# A minibinder for a Bacteroidota universal stress protein

The target was a universal stress protein family member from Bacteroidota, possibly a single domain of it. Its binding site was largely hydrophobic, formed by the edge of a strand near the C terminus and the neighboring helices and loops.

Target sequence: MVKETSKPNAMANTILCTINLPESSKEAVQWAVTMAQQLKVHLTILYTYRLIQSQSGEVVQLKKRIEEDAYKQFLDIEKELLIGRGISYDFRTEVGFIADRIEDHAKKNNLNFLVIDKNVSSRSKETFEELMEHIQVPTLVVP

Starting binder, 74 residues: QDVIFYISEKALKKLLAKLKKYAPTLSEKEAKKILIEFFSKEPKKGGKYYFKLSKDSPNDLIKFLKLIIELDDN

Co-folded model of the target and the binder:
């Protein structure tokens, strides 16, 4: 397995692919992998989640558990869809609203386009239309 | 279900300006024709552009994105 070895920078071309878990967003990932292969650009796979604060003393342990579970599920995705494809990639788990996370990635990298699982918006405060209003990069929406 | 490509009017205008600069023989009409032939329809002006894609036609999207990346590199 090829570990993440390259660090995105402001001038690097990248594809950002957001996923839902546990559903795995496999079709979105497949589109993103094919594009990264053909375009010879780095692929960042991003899982975002939110923490609803109800008991503050448990937040650190909940975050750790969520991110550990996400990484375990990513290993299955990696084995099935990423290993052996000749692409540079990394996996990120980030807390927050998905539109904010996408914007942050667009500021840090030369983000060529976004691949998004359509179902990600069903889990946020934003409707899909509201999410798309915030996104400034060309976006491929996969059902 | 369809795969849908979205591009804002601002992003599209930026791309079209780059196409004119680096491929001056390619008119704005020709650039729009490439986009329309790639997608089923063009959305209204002033909003976001929404283009439906067939799962059977990923190569046309890839060709389009290669052009975008080449323009961004210059």
């Amino acid at each position: 397995m090829v570990k993440e070895t390259s660090k995105p920078n402001a001038m690097a071309n990248t594809i950002l692919c957001t996923i839902n878990l546990p559903e795995s967003s496999k079709e979105a990932v497949q589109w993103a992998v094919t594009m990264a292969q053909q375009l010879k650009v780095h692929l960042t796979i991003l899982y975002t989640y939110r923490l609803i604060q109800s008991q503050s003393g448990e937040v650190v342990q909940l975050k750790k558990r969520i991110e550990e579970d996400a990484y375990k599920q990513f290993l299955d995705i990696e084995k099935e869809l990423l290993i052996g494809r000749g692409i540079s990639y990394d996996f990120r788990t980030e807390v927050g609203f998905i539109a904010d996370r996408i914007e942050d990635h667009a500021k840090k990298n030369n983000l060529n386009f976004l691949v998004i699982d359509k179902n990600v918006s069903s889990r946020s405060k934003e409707t899909f239309e509201e999410l798309m209003e915030h996104i400034q990069v060309p976006t491929l929406v996969v059902p | 279900q369809d795969v849908i490509f979205y591009i804002s009017e601002k992003a599209l205008k930026k791309l079209l300006a780059k196409l004119k600069k680096y491929a001056p023989t390619l008119s704005e009409k020709e650039a729009k024709k490439i986009l329309i032939e790639f997608f089923s329809k063009e959305p209204k002006k002033g909003g976001k552009y929404y283009f439906k894609l067939s799962k059977d036609s990923p190569n046309d999207l890839i060709k389009f994105l290669k052009l975008i990346i080449e323009l961004d590199d210059n």

The binder's first strand paired with the target's strand, Ile4 and Tyr6 making backbone hydrogen bonds to target Val141 and Thr139. Its third helix lay against target Trp31, Met35, Gln38 and Leu39.

All structures and outcomes here were computed, not measured. Each candidate added mutations to the template, the best binder so far, and was compared with it.

## The paired strand and its surroundings

The first candidate was Phe5Tyr/Lys48Leu. Binder Phe5 rested on target Pro138, Thr139 and Leu140, while Lys48, in the binder's second strand, lay against target Met132 and hydrogen-bonded to its backbone. The pair was expected to reduce affinity, and no reliable bound arrangement emerged. A hydroxyl may be costly to bury in so nonpolar a patch, but either mutation could have been responsible.

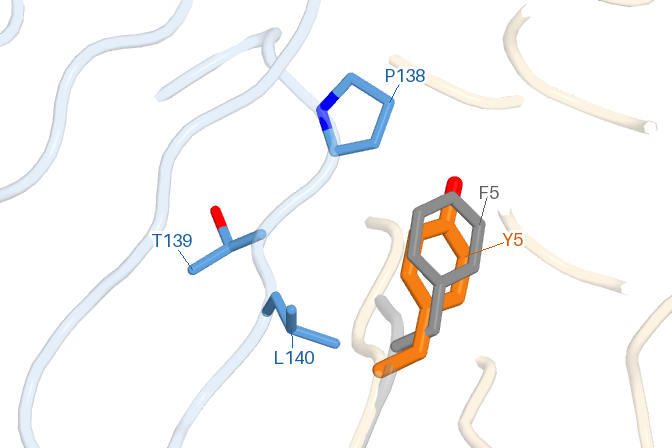
Phe5Tyr is shown with the old side chain in gray, the new one in orange, and target Pro138, Thr139 and Leu140 in blue. Throughout, dashed lines are the polar contacts of just the one model drawn; the discussion ignores those that don't recur across predictions.

Tyr6Gly/Ile69Phe changed a strand residue that covered target Met132 and Val141, and a third-helix residue that met target Leu39 and Asn112. Predicted affinity fell, and the binder could not be placed with confidence. Glycine may have loosened the strand, or the larger phenylalanine may have crowded its neighbors.

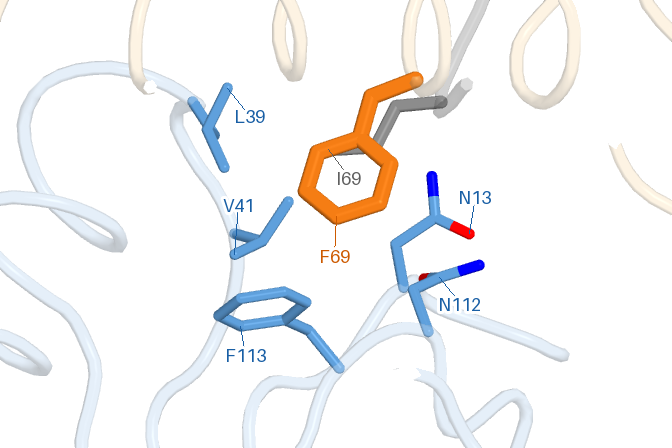
Ile69Phe is shown with target Asn13, Leu39, Val41, Asn112 and Phe113.

Asp2Leu/Lys55Met removed two charges from the binder's loops. Asp2 grazed target Val141 and Pro143, and Lys55 formed a salt bridge with target Glu27. The mutations were expected to reduce affinity. Methionine cannot form that bridge, but without a dependable model of the complex the cause stayed uncertain.

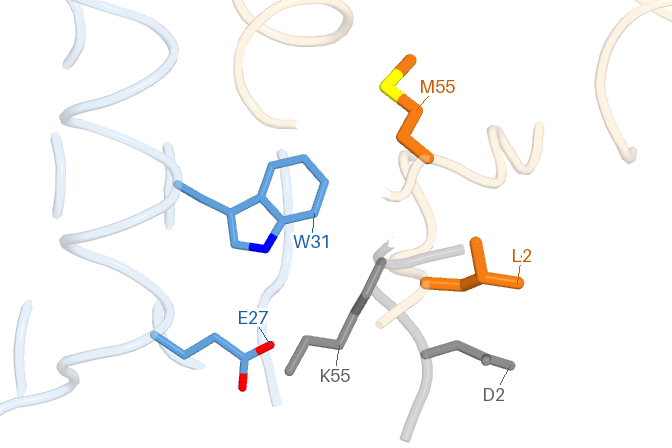
Lys55Met/Asp2Leu is overlaid on the earlier design's pose, with target Glu27 and Trp31.

In Tyr6Leu/Leu65Phe, the binder gave up its ring over target Met132 and Val141 and gained one in the third helix, where Leu65 touched target Leu39 and Phe113. Expected affinity was about unchanged, and the template was retained. Leu6 kept the backbone pairing and lay against target Thr139 and Val141, while Phe65 kept the leucine's partners. Both positions seemed to accept another large hydrophobic residue, though opposing effects could have cancelled.

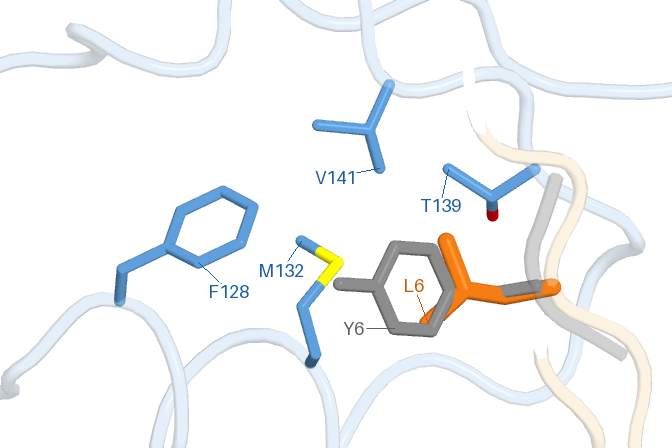
Tyr6Leu appears beside target Phe128, Met132, Thr139 and Val141.

## Along the third helix

Asp73Asn replaced an acid near the binder's C terminus, hydrogen-bonded to target Asn13, with its neutral amide. This was expected to enhance affinity, and the candidate became the template. Asn73 bonded to the same partner, so the contacts did not explain the gain. Perhaps a neutral group was easier to strip of water at the interface.

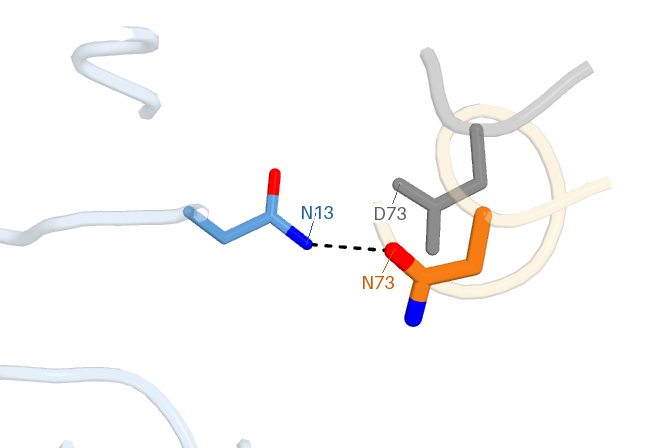
Asp73Asn is shown with target Asn13.

Lys55Leu/Pro58Ile altered two binder residues near target Trp31, which Lys55 now only brushed and Pro58 leaned against. The prediction was for reduced affinity. Leu55 found no lasting contact, although Ile58 reached target Trp31 and Met35, and binder Phe5 added target Phe113. Proline may have suited the start of the helix, or leucine may have been poorly placed in the loop.

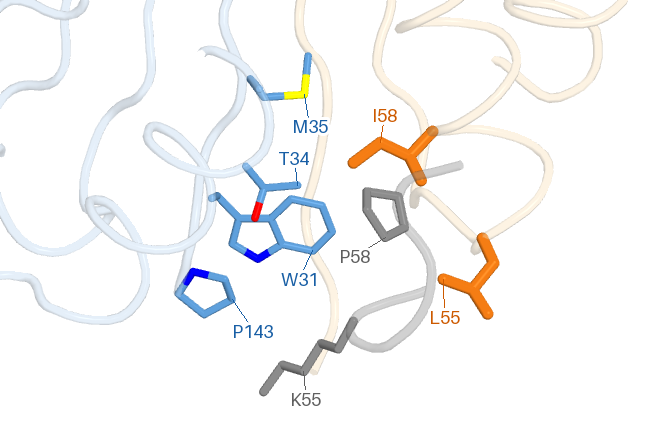
Pro58Ile/Lys55Leu is shown with target Trp31, Thr34, Met35 and Pro143.

Pro58Met/Ile69Arg replaced the same proline on target Trp31, along with the isoleucine then touching target Leu39, Val41 and Asn112. Affinity was expected to drop. Met58 spread over target Trp31, Thr34 and Met35, while Arg69 traded packing for a hydrogen bond to the backbone of target Leu39. Elsewhere, binder Gln1 left target Pro143, and binder Lys48 and Asn73 lost their hydrogen bonds to target Ile135 and Asn13. Such scattered losses suggested that the whole binder had shifted.

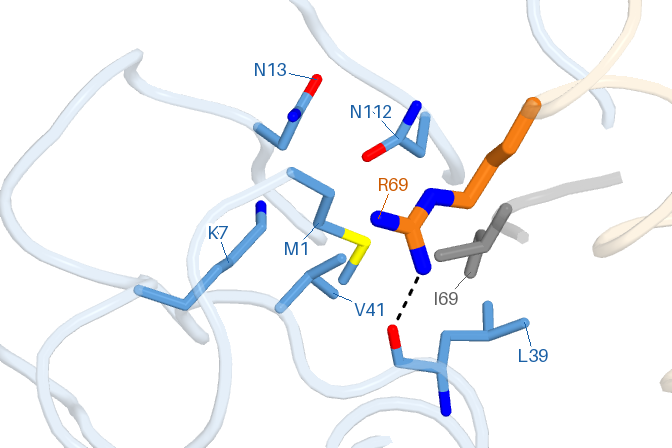
Ile69Arg appears among target residues including Asn13, Leu39, Val41 and Asn112.

## The flanks of the target's strand

Ile7Gln/Lys48Leu made one position polar and another nonpolar. Binder Ile7, in the first strand, sat on target Pro138, while Lys48 touched target Met132 and, in this template, bonded to the backbone of target Ile135. The combination was expected to reduce affinity greatly. Gln7 still met the proline, Leu48 lay on target Met132 and Glu133 without a hydrogen bond, and binder Tyr6 added target Phe128. A polar amide probably matched the proline ring poorly, though its effect could not be separated from that of losing the lysine.

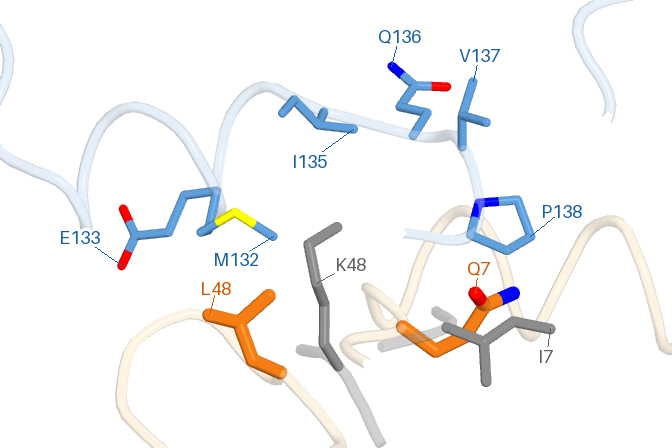
Lys48Leu/Ile7Gln is shown with target residues including Met132, Glu133, Ile135 and Pro138.

Val3Thr/Ala11Gln changed a loop residue nestled against target Trp31, Leu140 and Val142, and a first-helix residue with no consistent target contact. Enhanced affinity was predicted, and both mutations joined Asn73 in the template. Thr3, shaped much like valine, kept the same neighbors. Gln11 reached target Val137 and Pro138 and hydrogen-bonded to the backbone of target Gln136. That added reach was a plausible benefit, but neither mutation was tried alone.

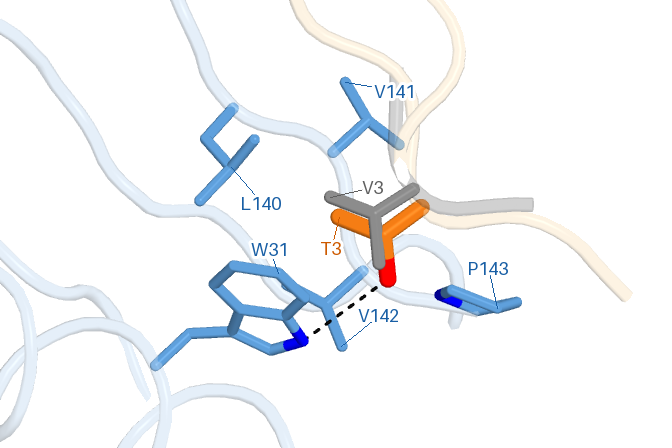
Val3Thr appears with target Trp31 and Leu140 through Pro143.

## The hydrophobic middle and its borders

Lys48Leu/Leu65Gln removed the lysine that lay against and bonded to target Met132, and the leucine on target Leu39 and Phe113. This candidate was expected to reduce affinity. Leu48 kept only the packing, and Gln65 made no persistent contact. Losing hydrophobic contact at binder position 65 was a likely contributor, consistent with the apparent tolerance of phenylalanine there.

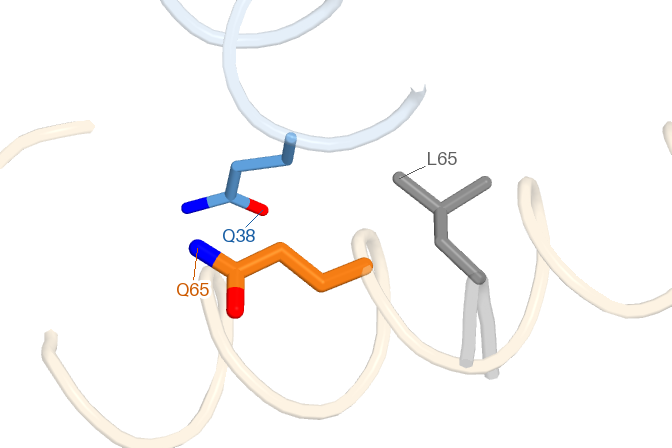
Leu65Gln is shown near target Gln38, with the old binder overlaid on the new pose.

Phe5Leu/Ile7Val shortened two strand side chains that shared target Pro138, with Phe5 also covering target Thr139 and Leu140. Computed affinity declined. Leu5 touched target Phe113, Pro138 and Leu140, whereas Val7 scarcely reached the proline. Binder Leu61 and Ile68 gained contacts with target Trp31 and Pro138, respectively, but these apparently did not make up for thinner packing along the strand.

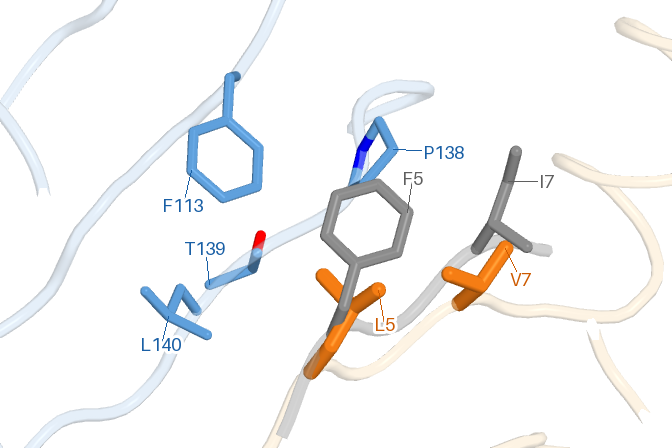
Phe5Leu/Ile7Val appears with target Phe113, Pro138, Thr139 and Leu140.

Tyr6Leu/Lys66Leu replaced the tyrosine over target Met132 and Val141 and a third-helix lysine resting on target Leu39. The pair was expected to reduce affinity. Both leucines preserved those contacts and the strand pairing survived, leaving no visible explanation. Because Tyr6Leu had earlier been part of a neutral pair, Lys66Leu was a suspect, although the template and accompanying mutation had differed.

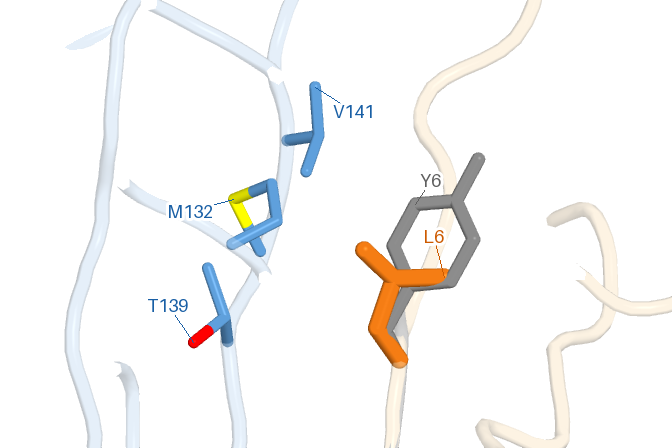
Tyr6Leu is shown against target Met132, Thr139 and Val141.

Thr3Val/Ile69Leu restored the original valine beside target Trp31, Leu140 and Val142, and moved the branch point of the side chain touching target Leu39 and Asn112. Lower affinity was predicted, yet both positions kept their partners. The threonine hydroxyl or the exact shape of isoleucine may have mattered in ways the contacts did not reveal.

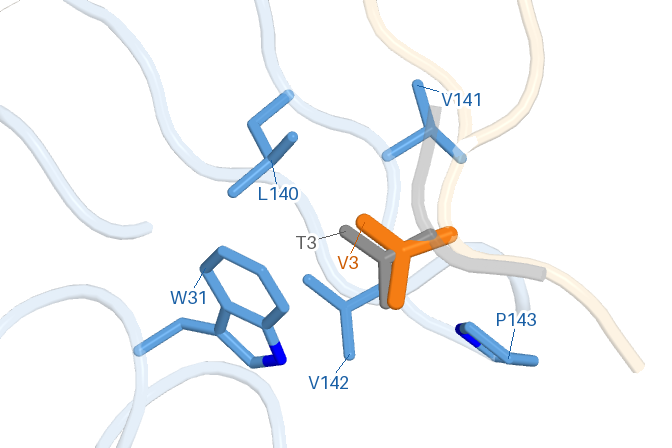
Thr3Val is shown with target Trp31 and Leu140 through Pro143.

## Side chains of the first strand

Ile4Leu/Tyr6His changed the binder residues whose backbones paired with target Val141 and Thr139; the tyrosine ring also covered target Met132 and Val141. These mutations were expected to reduce affinity. The pairing held, His6 kept the tyrosine's neighbors, and binder Leu53 gained contact with target Leu140. The contacts thus gave no answer, but leucine and histidine favor strands less than the residues they replaced, which may have counted.

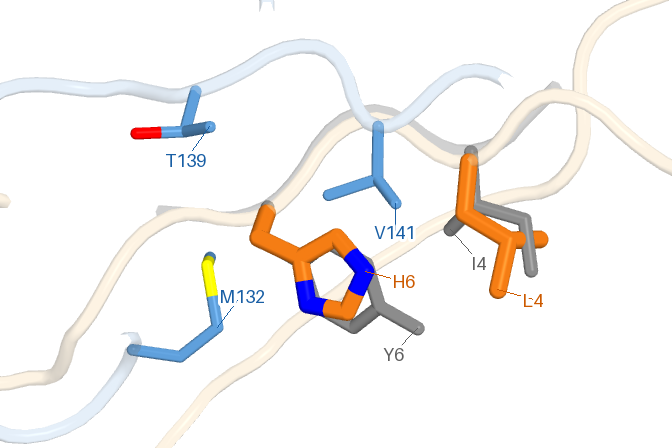
Tyr6His/Ile4Leu appears with target Met132, Thr139 and Val141.

Phe5Val, on its own, exchanged the ring over target Pro138, Thr139 and Leu140 for a small branched side chain. A large loss of affinity was expected, and no trustworthy bound structure resulted. Valine suits strands well, so the likelier cause was the loss of a broad hydrophobic surface.

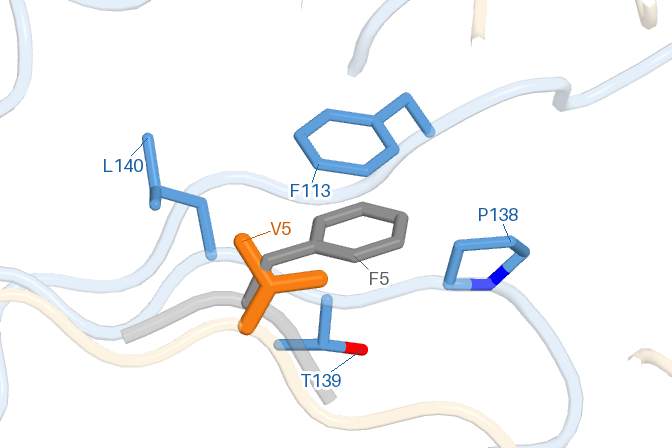
Phe5Val is shown with target Phe113, Pro138, Thr139 and Leu140.

Ile7Tyr/Lys48Leu enlarged the side chain on target Pro138 and removed the lysine bonded to the backbone of target Met132. Modelled affinity went down. Tyr7 stayed on the proline and Leu48 on the methionine, without the bond. Binder Phe5 and Gln11 gained packing against target Phe113 and Gln136, respectively, but binder Tyr6 lost target Met132. A looser fit around that methionine may have outweighed the additions.

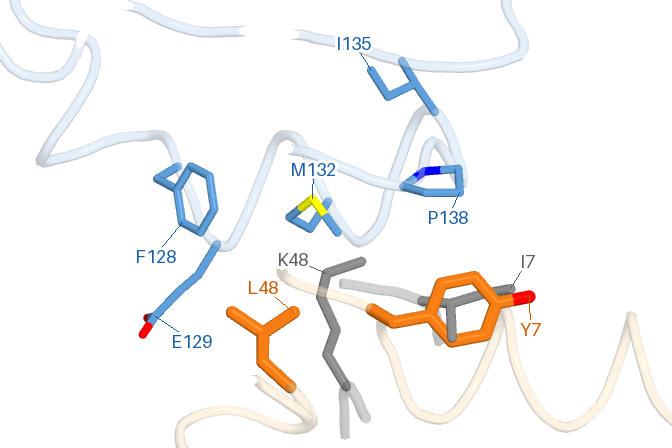
Lys48Leu/Ile7Tyr appears with target Phe128, Glu129, Met132, Ile135 and Pro138.

## The first helix and the rim

Gln11Ile/Leu65Val replaced the glutamine that bonded to target Gln136 and touched target Val137 and Pro138, and shortened the leucine on target Leu39 and Phe113. The candidate was expected to reduce affinity. Ile11 retained only the proline. Val65 kept its partners and added target Met35, and binder Phe5, Leu53 and Leu61 also gained contacts. The missing hydrogen bond, or valine's poor fit to a helix, could have outweighed that extra packing.

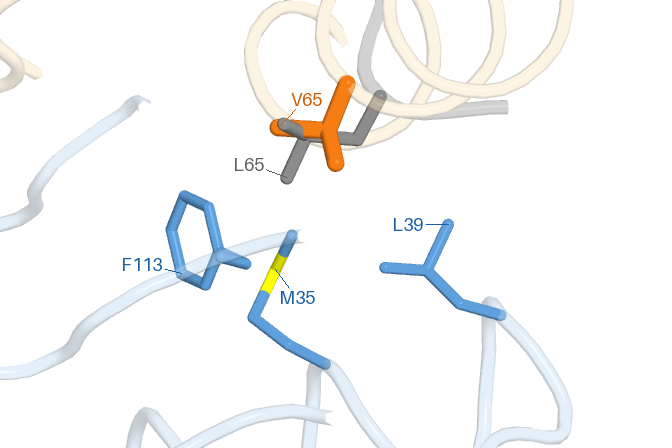
Leu65Val is shown with target Met35, Leu39 and Phe113.

Asp2Glu/Leu15Tyr lengthened the loop acid that skimmed target Val141 and Pro143, and put a ring at a first-helix position with no regular target contact. This was expected to enhance affinity greatly, and the candidate became the template. Glu2 skimmed the same residues, and Tyr15 only grazed target Asn112 and Pro138. Such light contacts did not explain so large a gain, and neither mutation could be credited separately.

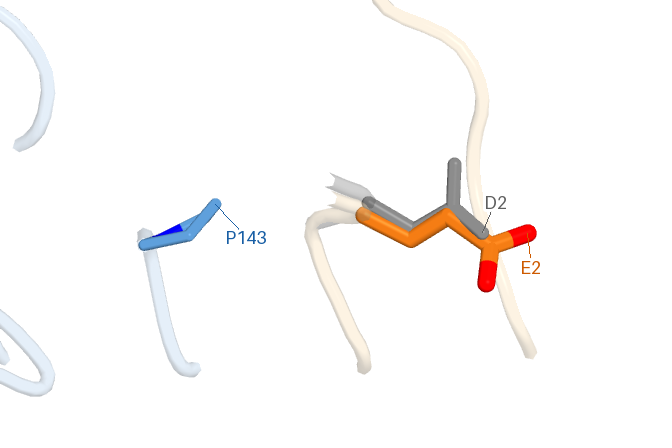
Asp2Glu appears beside target Pro143.

## The interface as a whole

That candidate was the best overall. It carried Asp2Glu/Val3Thr/Ala11Gln/Leu15Tyr/Asp73Asn, and its predicted affinity was far above that of the starting binder.

Final sequence: QETIFYISEKQLKKYLAKLKKYAPTLSEKEAKKILIEFFSKEPKKGGKYYFKLSKDSPNDLIKFLKLIIELDNN

Its interface was modelled with confidence. Binder Thr3 now hydrogen-bonded to target Trp31 and binder Asp72 to target Asn112. Binder Leu53 also touched that tryptophan, while Lys48 rested on target Met132 without its earlier hydrogen bond.

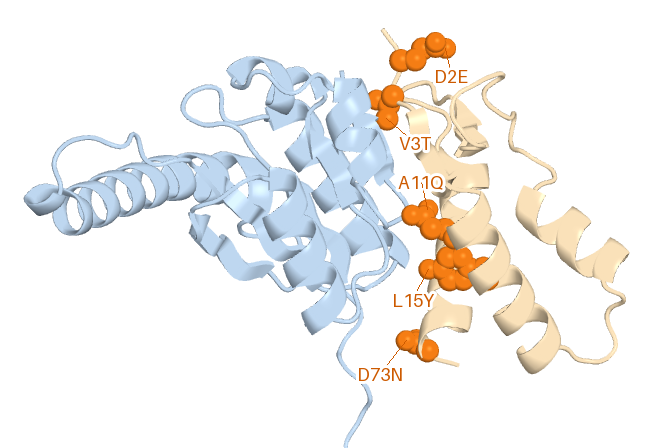
The final complex is shown with the target in pale blue, the binder in pale orange, and side chains that differ from the start as orange spheres.

The predictions favored a binder whose strand paired, through positions 4 and 6, with target Val141 and Thr139, and carried substantial hydrophobic side chains. The clearest preference was for phenylalanine at binder position 5, over target Pro138 and Leu140. Isoleucine at 4 and 7 and tyrosine at 6 completed the strand, with leucine at 6 tolerated in one setting. On the third helix, the favored pattern was Pro58 on target Trp31, Ile62 on target Met35, and a large hydrophobic residue at 65 together with Ile69 around target Leu39.

At the rim, the predictions favored neutral hydrogen-bonding side chains: binder Asn73, the only gain traced to a single mutation, and Thr3 with Gln11. Glu2 and Tyr15 were favored as a pair. The predictions disfavored shrinking Phe5 and, on evidence from paired mutations only, glycine at 6, glutamine at 7 or 65, and replacing Lys48, Lys55, Pro58 or Ile69. Extra hydrophobic contact was an unreliable guide, since several candidates gained it while losing predicted affinity.